User: What surface does this nanobody cover on its target, a Bacillaceae protein annotated as exosporium leader peptide?
Target: MVTVKSFSFNEAAIGSFSLPLTLPAGQEFFLTSIIASNIAPGDQLKFDGTIGWSVNAVLPGLAELIIRIRRGSSTGPVVFETSDNLFLSVNLGGSLLGNITTSVNHAEIAQVGTPTSETYFLTARFQNLLNIGTTSIVGPVHFSGTVYGP
Starting binder: QVQLVESGGGLVQAGGSLRLSCAASGRTDSIKAMGWFRQAQGKEREFVATIFLRQGNTYYTNSVKGRFTISRDDATNTVYLQMNSLKPEDTAIYYCAARRSDSVLGPTLSEEYDYWGQGTQVTVSS

A model of the two together, with the target as the first chain:
Amino acid sequence: MVTVKSFSFNEAAIGSFSLPLTLPAGQEFFLTSIIASNIAPGDQLKFDGTIGWSVNAVLPGLAELIIRIRRGSSTGPVVFETSDNLFLSVNLGGSLLGNITTSVNHAEIAQVGTPTSETYFLTARFQNLLNIGTTSIVGPVHFSGTVYGP
Amino acid sequence: QVQLVESGGGLVQAGGSLRLSCAASGRTDSIKAMGWFRQAQGKEREFVATIFLRQGNTYYTNSVKGRFTISRDDATNTVYLQMNSLKPEDTAIYYCAARRSDSVLGPTLSEEYDYWGQGTQVTVSS
């Protein structure tokens, strides 16, 4: 049986003033962060994230969202990386629009020697193999962290 | 502690130009983005523009896109707002603001900014 020692989250909802947000491909952007508190050696950490994103393209192609969790700062060590893809294959009478919500989950065992809290940063980078359109975060953006102890 | 000082406001004819400056001093190493907000008499403060100091990306409210340009001088910790093709609707007190977060979410939200200047008046006559 594990106990929850801390839980925190941040969110930018669909329709919030900061969204939608068009971002250039190829560059990593910091979205949001959470503080994981009361960490002891051997504790379990669980991270959950949700990112709604879209592609508006004029040619068929592959768009990719690369998602990372970084520790300590928005450029700190990567503790988790994953990606999701949209393939836009057919132009049926206009521009190609893809829209997807990507969910990420990550768990790890805390390998701390001393710190009792740590900030974790959710980042995103669009990869657009042929530079064939625009990529946007449309929301939601939700990121949470949970610390479990014995 | 960060202090922000605006300058460059004034009276200008419609169609004219002004350049606002915002000099940051104090513990500026924590500042990740700087921007401008404005408040017309009787209205709520609204976002105008922001620039991220590390990556250089910029955001503008729709009504100023193509007319206003935000830029920076890292050597002097100064941010500029070049305002061209000014309209009477641009009349407002312009506030410089700075935030400690480099998140690309929330740069348009005044509550995301940690430090504020005292404001400079811009008046555009018809």

Model: It covers a largely hydrophobic patch of loops and strands, including target F17, L21, F29, F30 and L31, using CDR2 and CDR3. Numbering is sequential along each chain. Every structure and binding effect here is computed, not measured.

User: Is Y59->N + D102->N in the binder likely to hurt the interaction?

Model: Yes, it is predicted to. Binder Y59 rests on target L21, while binder D102 meets target F30 and hydrogen-bonds to S74. Losing the ring or the charge could matter, but the variant cannot be placed reliably.

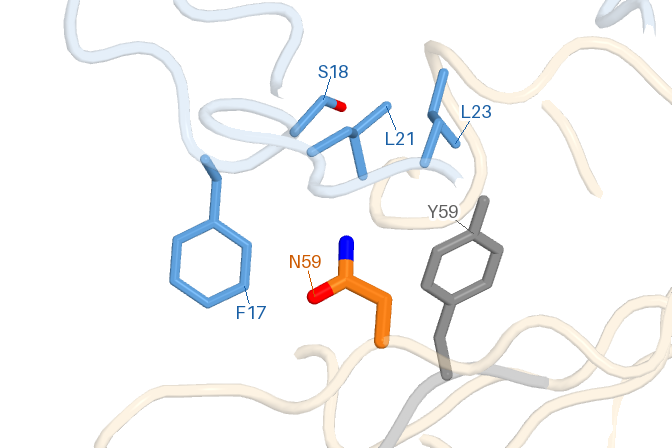
Y59->N near target L21 and L23, with old side chains gray, new ones orange and target residues blue. Dashes in these pictures mark polar contacts in a single prediction; the discussion ignores those that don't recur across predictions.

User: Could S101->T + D102->V + V104->I + L109->V boost affinity?

Model: No, predicted binding falls, and the pose is uncertain. Valine cannot make D102's hydrogen bond to target S74. Isoleucine might also crowd the spot where binder V104 touches target L21 and F29 and pairs backbones with F30.

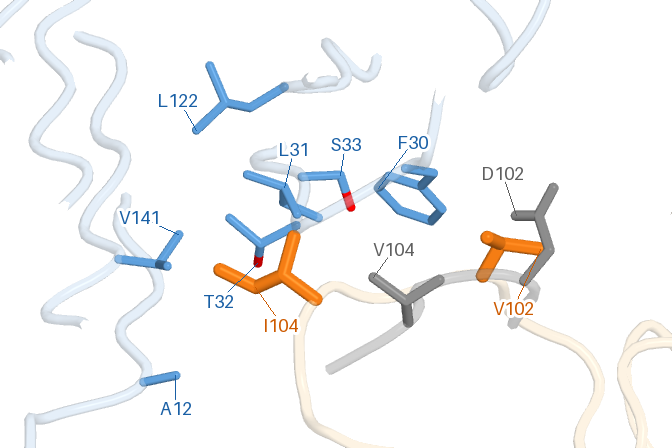
V104->I and D102->V, overlaid on the earlier pose, near target F30 and L31.

User: What would you anticipate from S103->N + L105->W?

Model: A predicted decline, with no dependable pose. Binder S103 hydrogen-bonds to the target's L31 backbone, and binder L105 nestles against target L31 and V141. Both replacements may be too large.

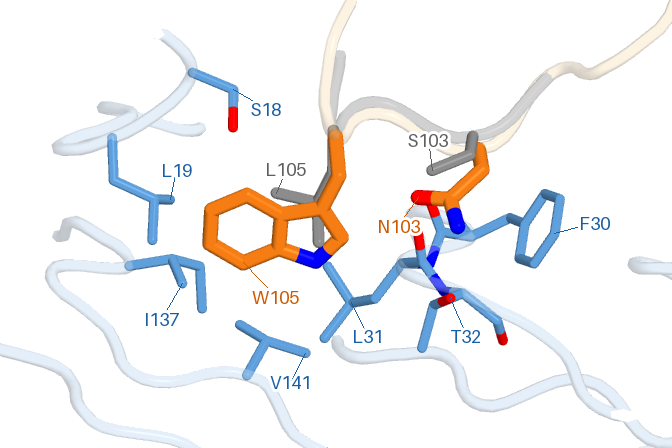
L105->W and S103->N, overlaid on the earlier pose, near target L31 and V141.

User: After Q55->V + S103->F, how well does it bind?

Model: Less well by prediction, and its placement is unclear. Neither new side chain can hydrogen-bond, as binder Q55 and S103 do to the backbone of target E28 and L31, respectively.

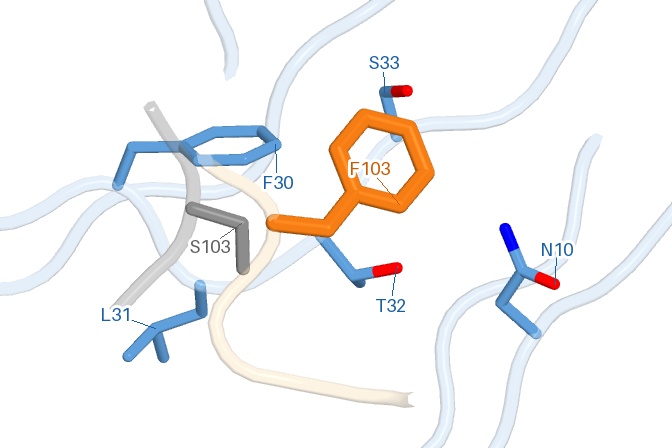
S103->F near target F30, L31 and T32.

User: Would S103->Y + L109->V weaken binding?

Model: Yes, that is the prediction, and no pose is convincing. Tyrosine keeps a hydroxyl but holds it much farther out than serine, while valine shortens the side chain touching target F17. The starting design remains the running best.

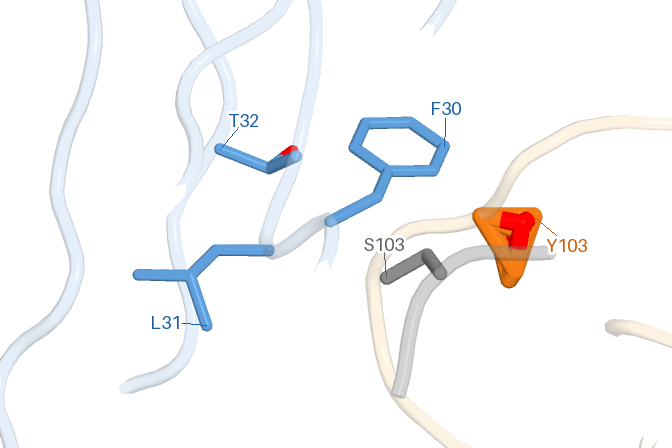
S103->Y, overlaid on the earlier pose, near target F30, L31 and T32.

User: Could D102->E + P107->M + T108->Y + S110->R strengthen binding?

Model: Yes, it is expected to, making this the running best. In CDR3, E102 keeps the hydrogen bond to target S74, M107 reaches target L21, Y108 skims F17 and L21, and R110 has no lasting contact. Binder Y59 shifts from target L21 to L23, while Q55 leaves F29. Extra hydrophobic contact may help, but no change is isolated.

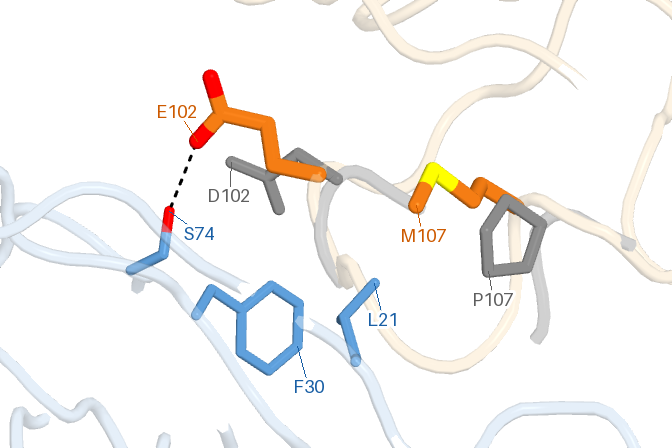
D102->E and P107->M near target L21, F30 and S74.

User: What do you expect from Q55->H + E102->L?

Model: A large predicted decline, without a reliable pose. Leucine cannot hydrogen-bond to target S74, and histidine may miss the target E28 backbone that glutamine reaches.

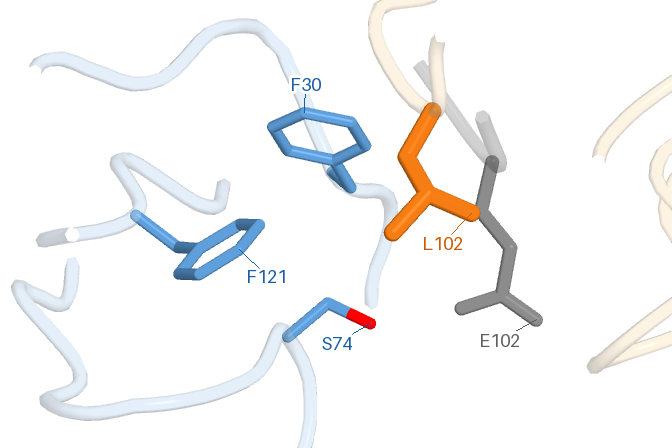
E102->L near target F30, S74 and F121.

User: How does the binder fare after R54->Q?

Model: It is predicted to bind better, and becomes the running best. In CDR2, arginine only grazes target S74 and T75, and glutamine only T75. Binder N57 gains a hydrogen bond to the target's E28 backbone, so the smaller, neutral residue may help indirectly by letting the loop settle.

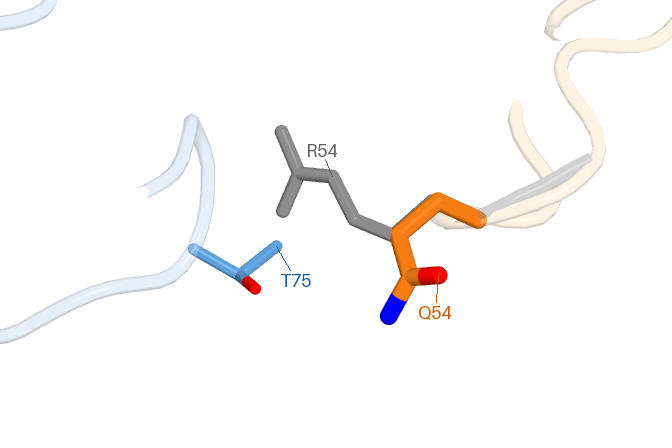
R54->Q near target T75, with the old binder overlaid on the new pose.

User: Is L105->R + Y108->F likely to hurt?

Model: Yes, severely by prediction, leaving the pose unresolved. Arginine brings charge to the hydrophobic contact with target L31. In the running best, binder Y108 lies against target L21 and hydrogen-bonds to T22's backbone, and phenylalanine lacks its hydroxyl.

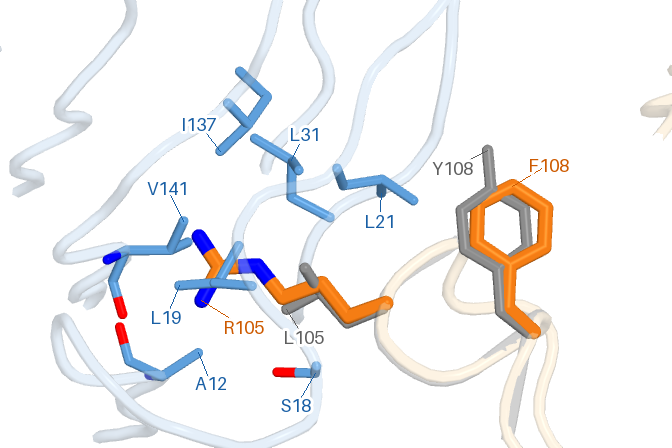
L105->R and Y108->F, overlaid on the earlier pose, near target L21 and L31.

User: Could T58->E improve affinity?

Model: No, predicted binding stays about level, so threonine is kept. Either residue merely brushes target Q27, which may explain why the added charge matters little.

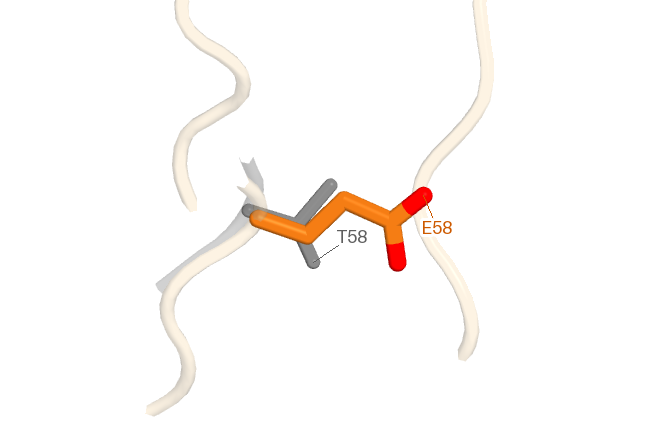
T58->E, with no target residue close enough to draw.

User: What outcome would T58->R + L105->V give?

Model: A steep predicted decline, with placement uncertain. Binder position 58 is peripheral, so valine's shorter reach toward target L31 is a plausible cause, though arginine may contribute.

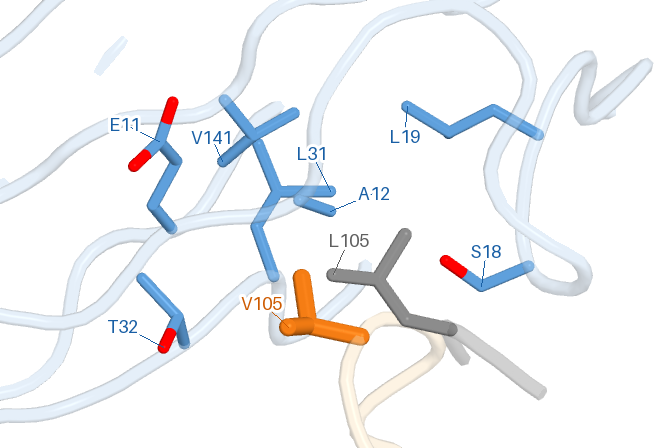
L105->V near target A12, L19 and L31.

User: How well does it bind after Q54->H + L105->Y + G106->T + L109->N?

Model: Far less well as modelled, with no trustworthy pose. The binder's leucines against target L31 and F17 are both replaced, and threonine restricts a flexible glycine position beside target S18. The effects cannot be separated.

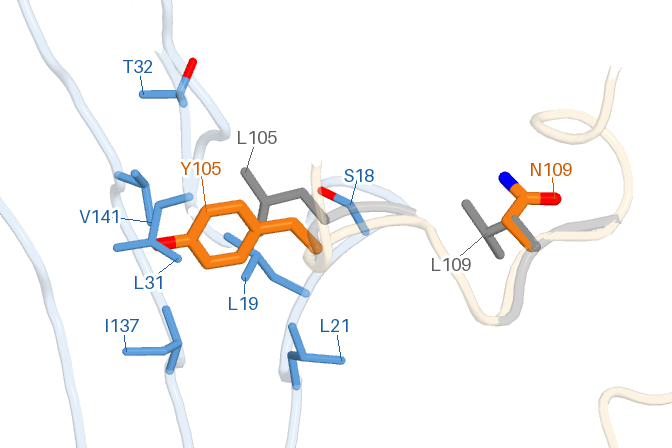
L105->Y and L109->N, overlaid on the earlier pose, near target S18, L21 and L31.

User: Would L105->I + G106->N harm the interaction?

Model: Yes, the expected harm is large, and the pose is doubtful. Isoleucine branches closer to the backbone than leucine and may fit target L31 poorly, while asparagine may crowd target S18.

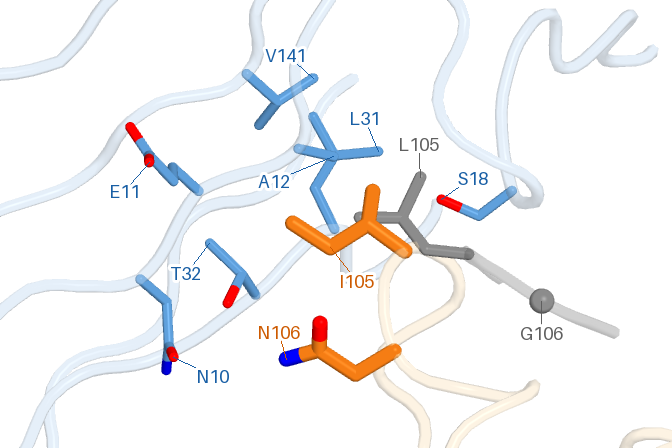
L105->I and G106->N near target S18 and L31.

User: Could L109->S + E112->G boost binding?

Model: Yes, the predicted gain is large, giving a new running best. Binder S109 still touches target F17 and adds a hydrogen bond to its backbone. G112 grazes F17, where glutamate had no steady contact. Binder S103 gains a hydrogen bond to the target's F30 backbone, L105 reaches target A12, and Q55 meets T75. Together, the smaller residues may let CDR3 sit closer.

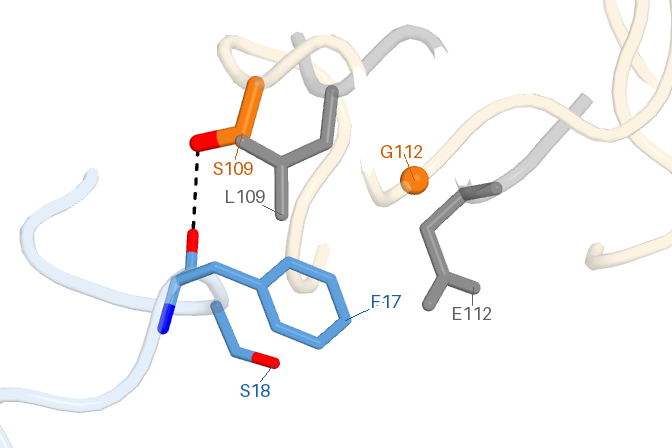
L109->S and E112->G near target F17 and S18.

User: What would you anticipate from N57->H + Y59->F + Y108->W + E111->I?

Model: A predicted decline. Binder H57 and F59 gain contact with target F29, and I111 stays against F17. However, positions 57 and 108 lose their hydrogen bonds to the backbone of target E28 and T22, and binder L105 trades target A12 and S18 for V141. The new packing apparently fails to compensate.

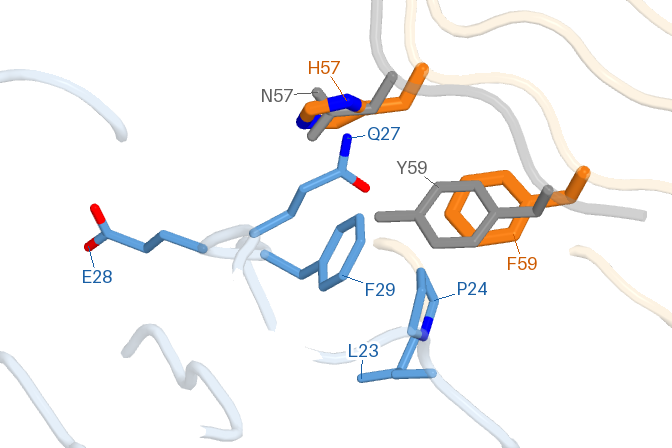
Y59->F and N57->H near target L23, P24, E28 and F29.

User: After L105->I + Y108->L, how is binding?

Model: It is predicted to be much weaker. Binder L105 touches target A12, S18, L19 and L31, whereas isoleucine keeps only L31. Binder L108 retains target L21 but loses T22, hydrogen bond included. Shape seems to matter beyond hydrophobicity.

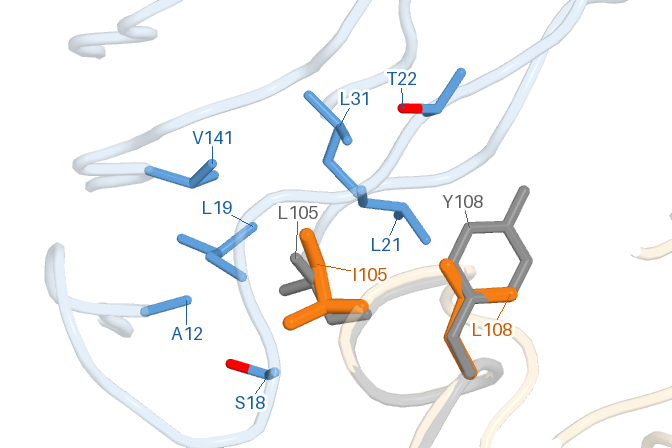
L105->I and Y108->L near target A12, L19, T22 and L31.

User: Is I31->T + E102->D + Y108->Q + G112->Y likely to hurt?

Model: Yes, the predicted loss is large. Binder position 31 stays clear of the target, and D102 preserves glutamate's contacts. Binder Q108 loses target T22, while Y112 presses against F17. That bulk may displace CDR3, since S103 loses its hydrogen bond to target F30 and L105 withdraws from A12 and L19.

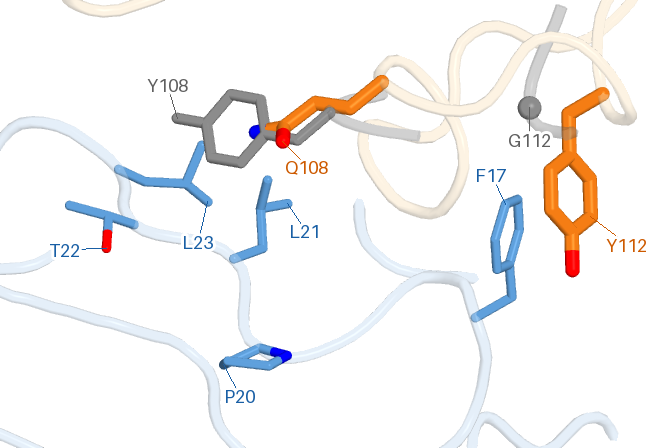
Y108->Q and G112->Y near target F17, L21 and T22.

User: Which design is best overall?

Model: The one carrying R54->Q + D102->E + P107->M + T108->Y + L109->S + S110->R + E112->G. It is predicted to bind far better than the start, with a confidently modelled interface.
Final binder: QVQLVESGGGLVQAGGSLRLSCAASGRTDSIKAMGWFRQAQGKEREFVATIFLQQGNTYYTNSVKGRFTISRDDATNTVYLQMNSLKPEDTAIYYCAARRSESVLGMYSREGYDYWGQGTQVTVSS

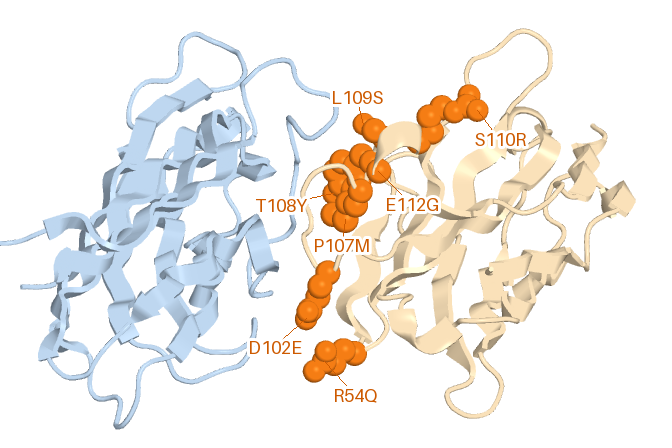
The final complex, target pale blue and binder pale orange, with side chains that differ from the start as orange spheres.

User: What does this target want from a binder?

Model: The predictions favor hydrophobic packing combined with hydrogen bonds to the target's backbone. In CDR3, that means an acidic residue at 102 for target S74, serine at 103 and valine at 104 along target F30, and leucine at 105 against target A12, L19 and L31. Glycine at 106 pairs backbones with target S18, tyrosine at 108 serves L21 and T22, and small residues at 109 and 112 suit the area around F17. In CDR2, they favor glutamine over arginine at 54, asparagine at 57 for the target's E28 backbone, and tyrosine at 59 against L23 and P24.

They argue against enlarging binder 103, replacing L105 or Y108, or making 102 hydrophobic, although each of these was tried only alongside other changes.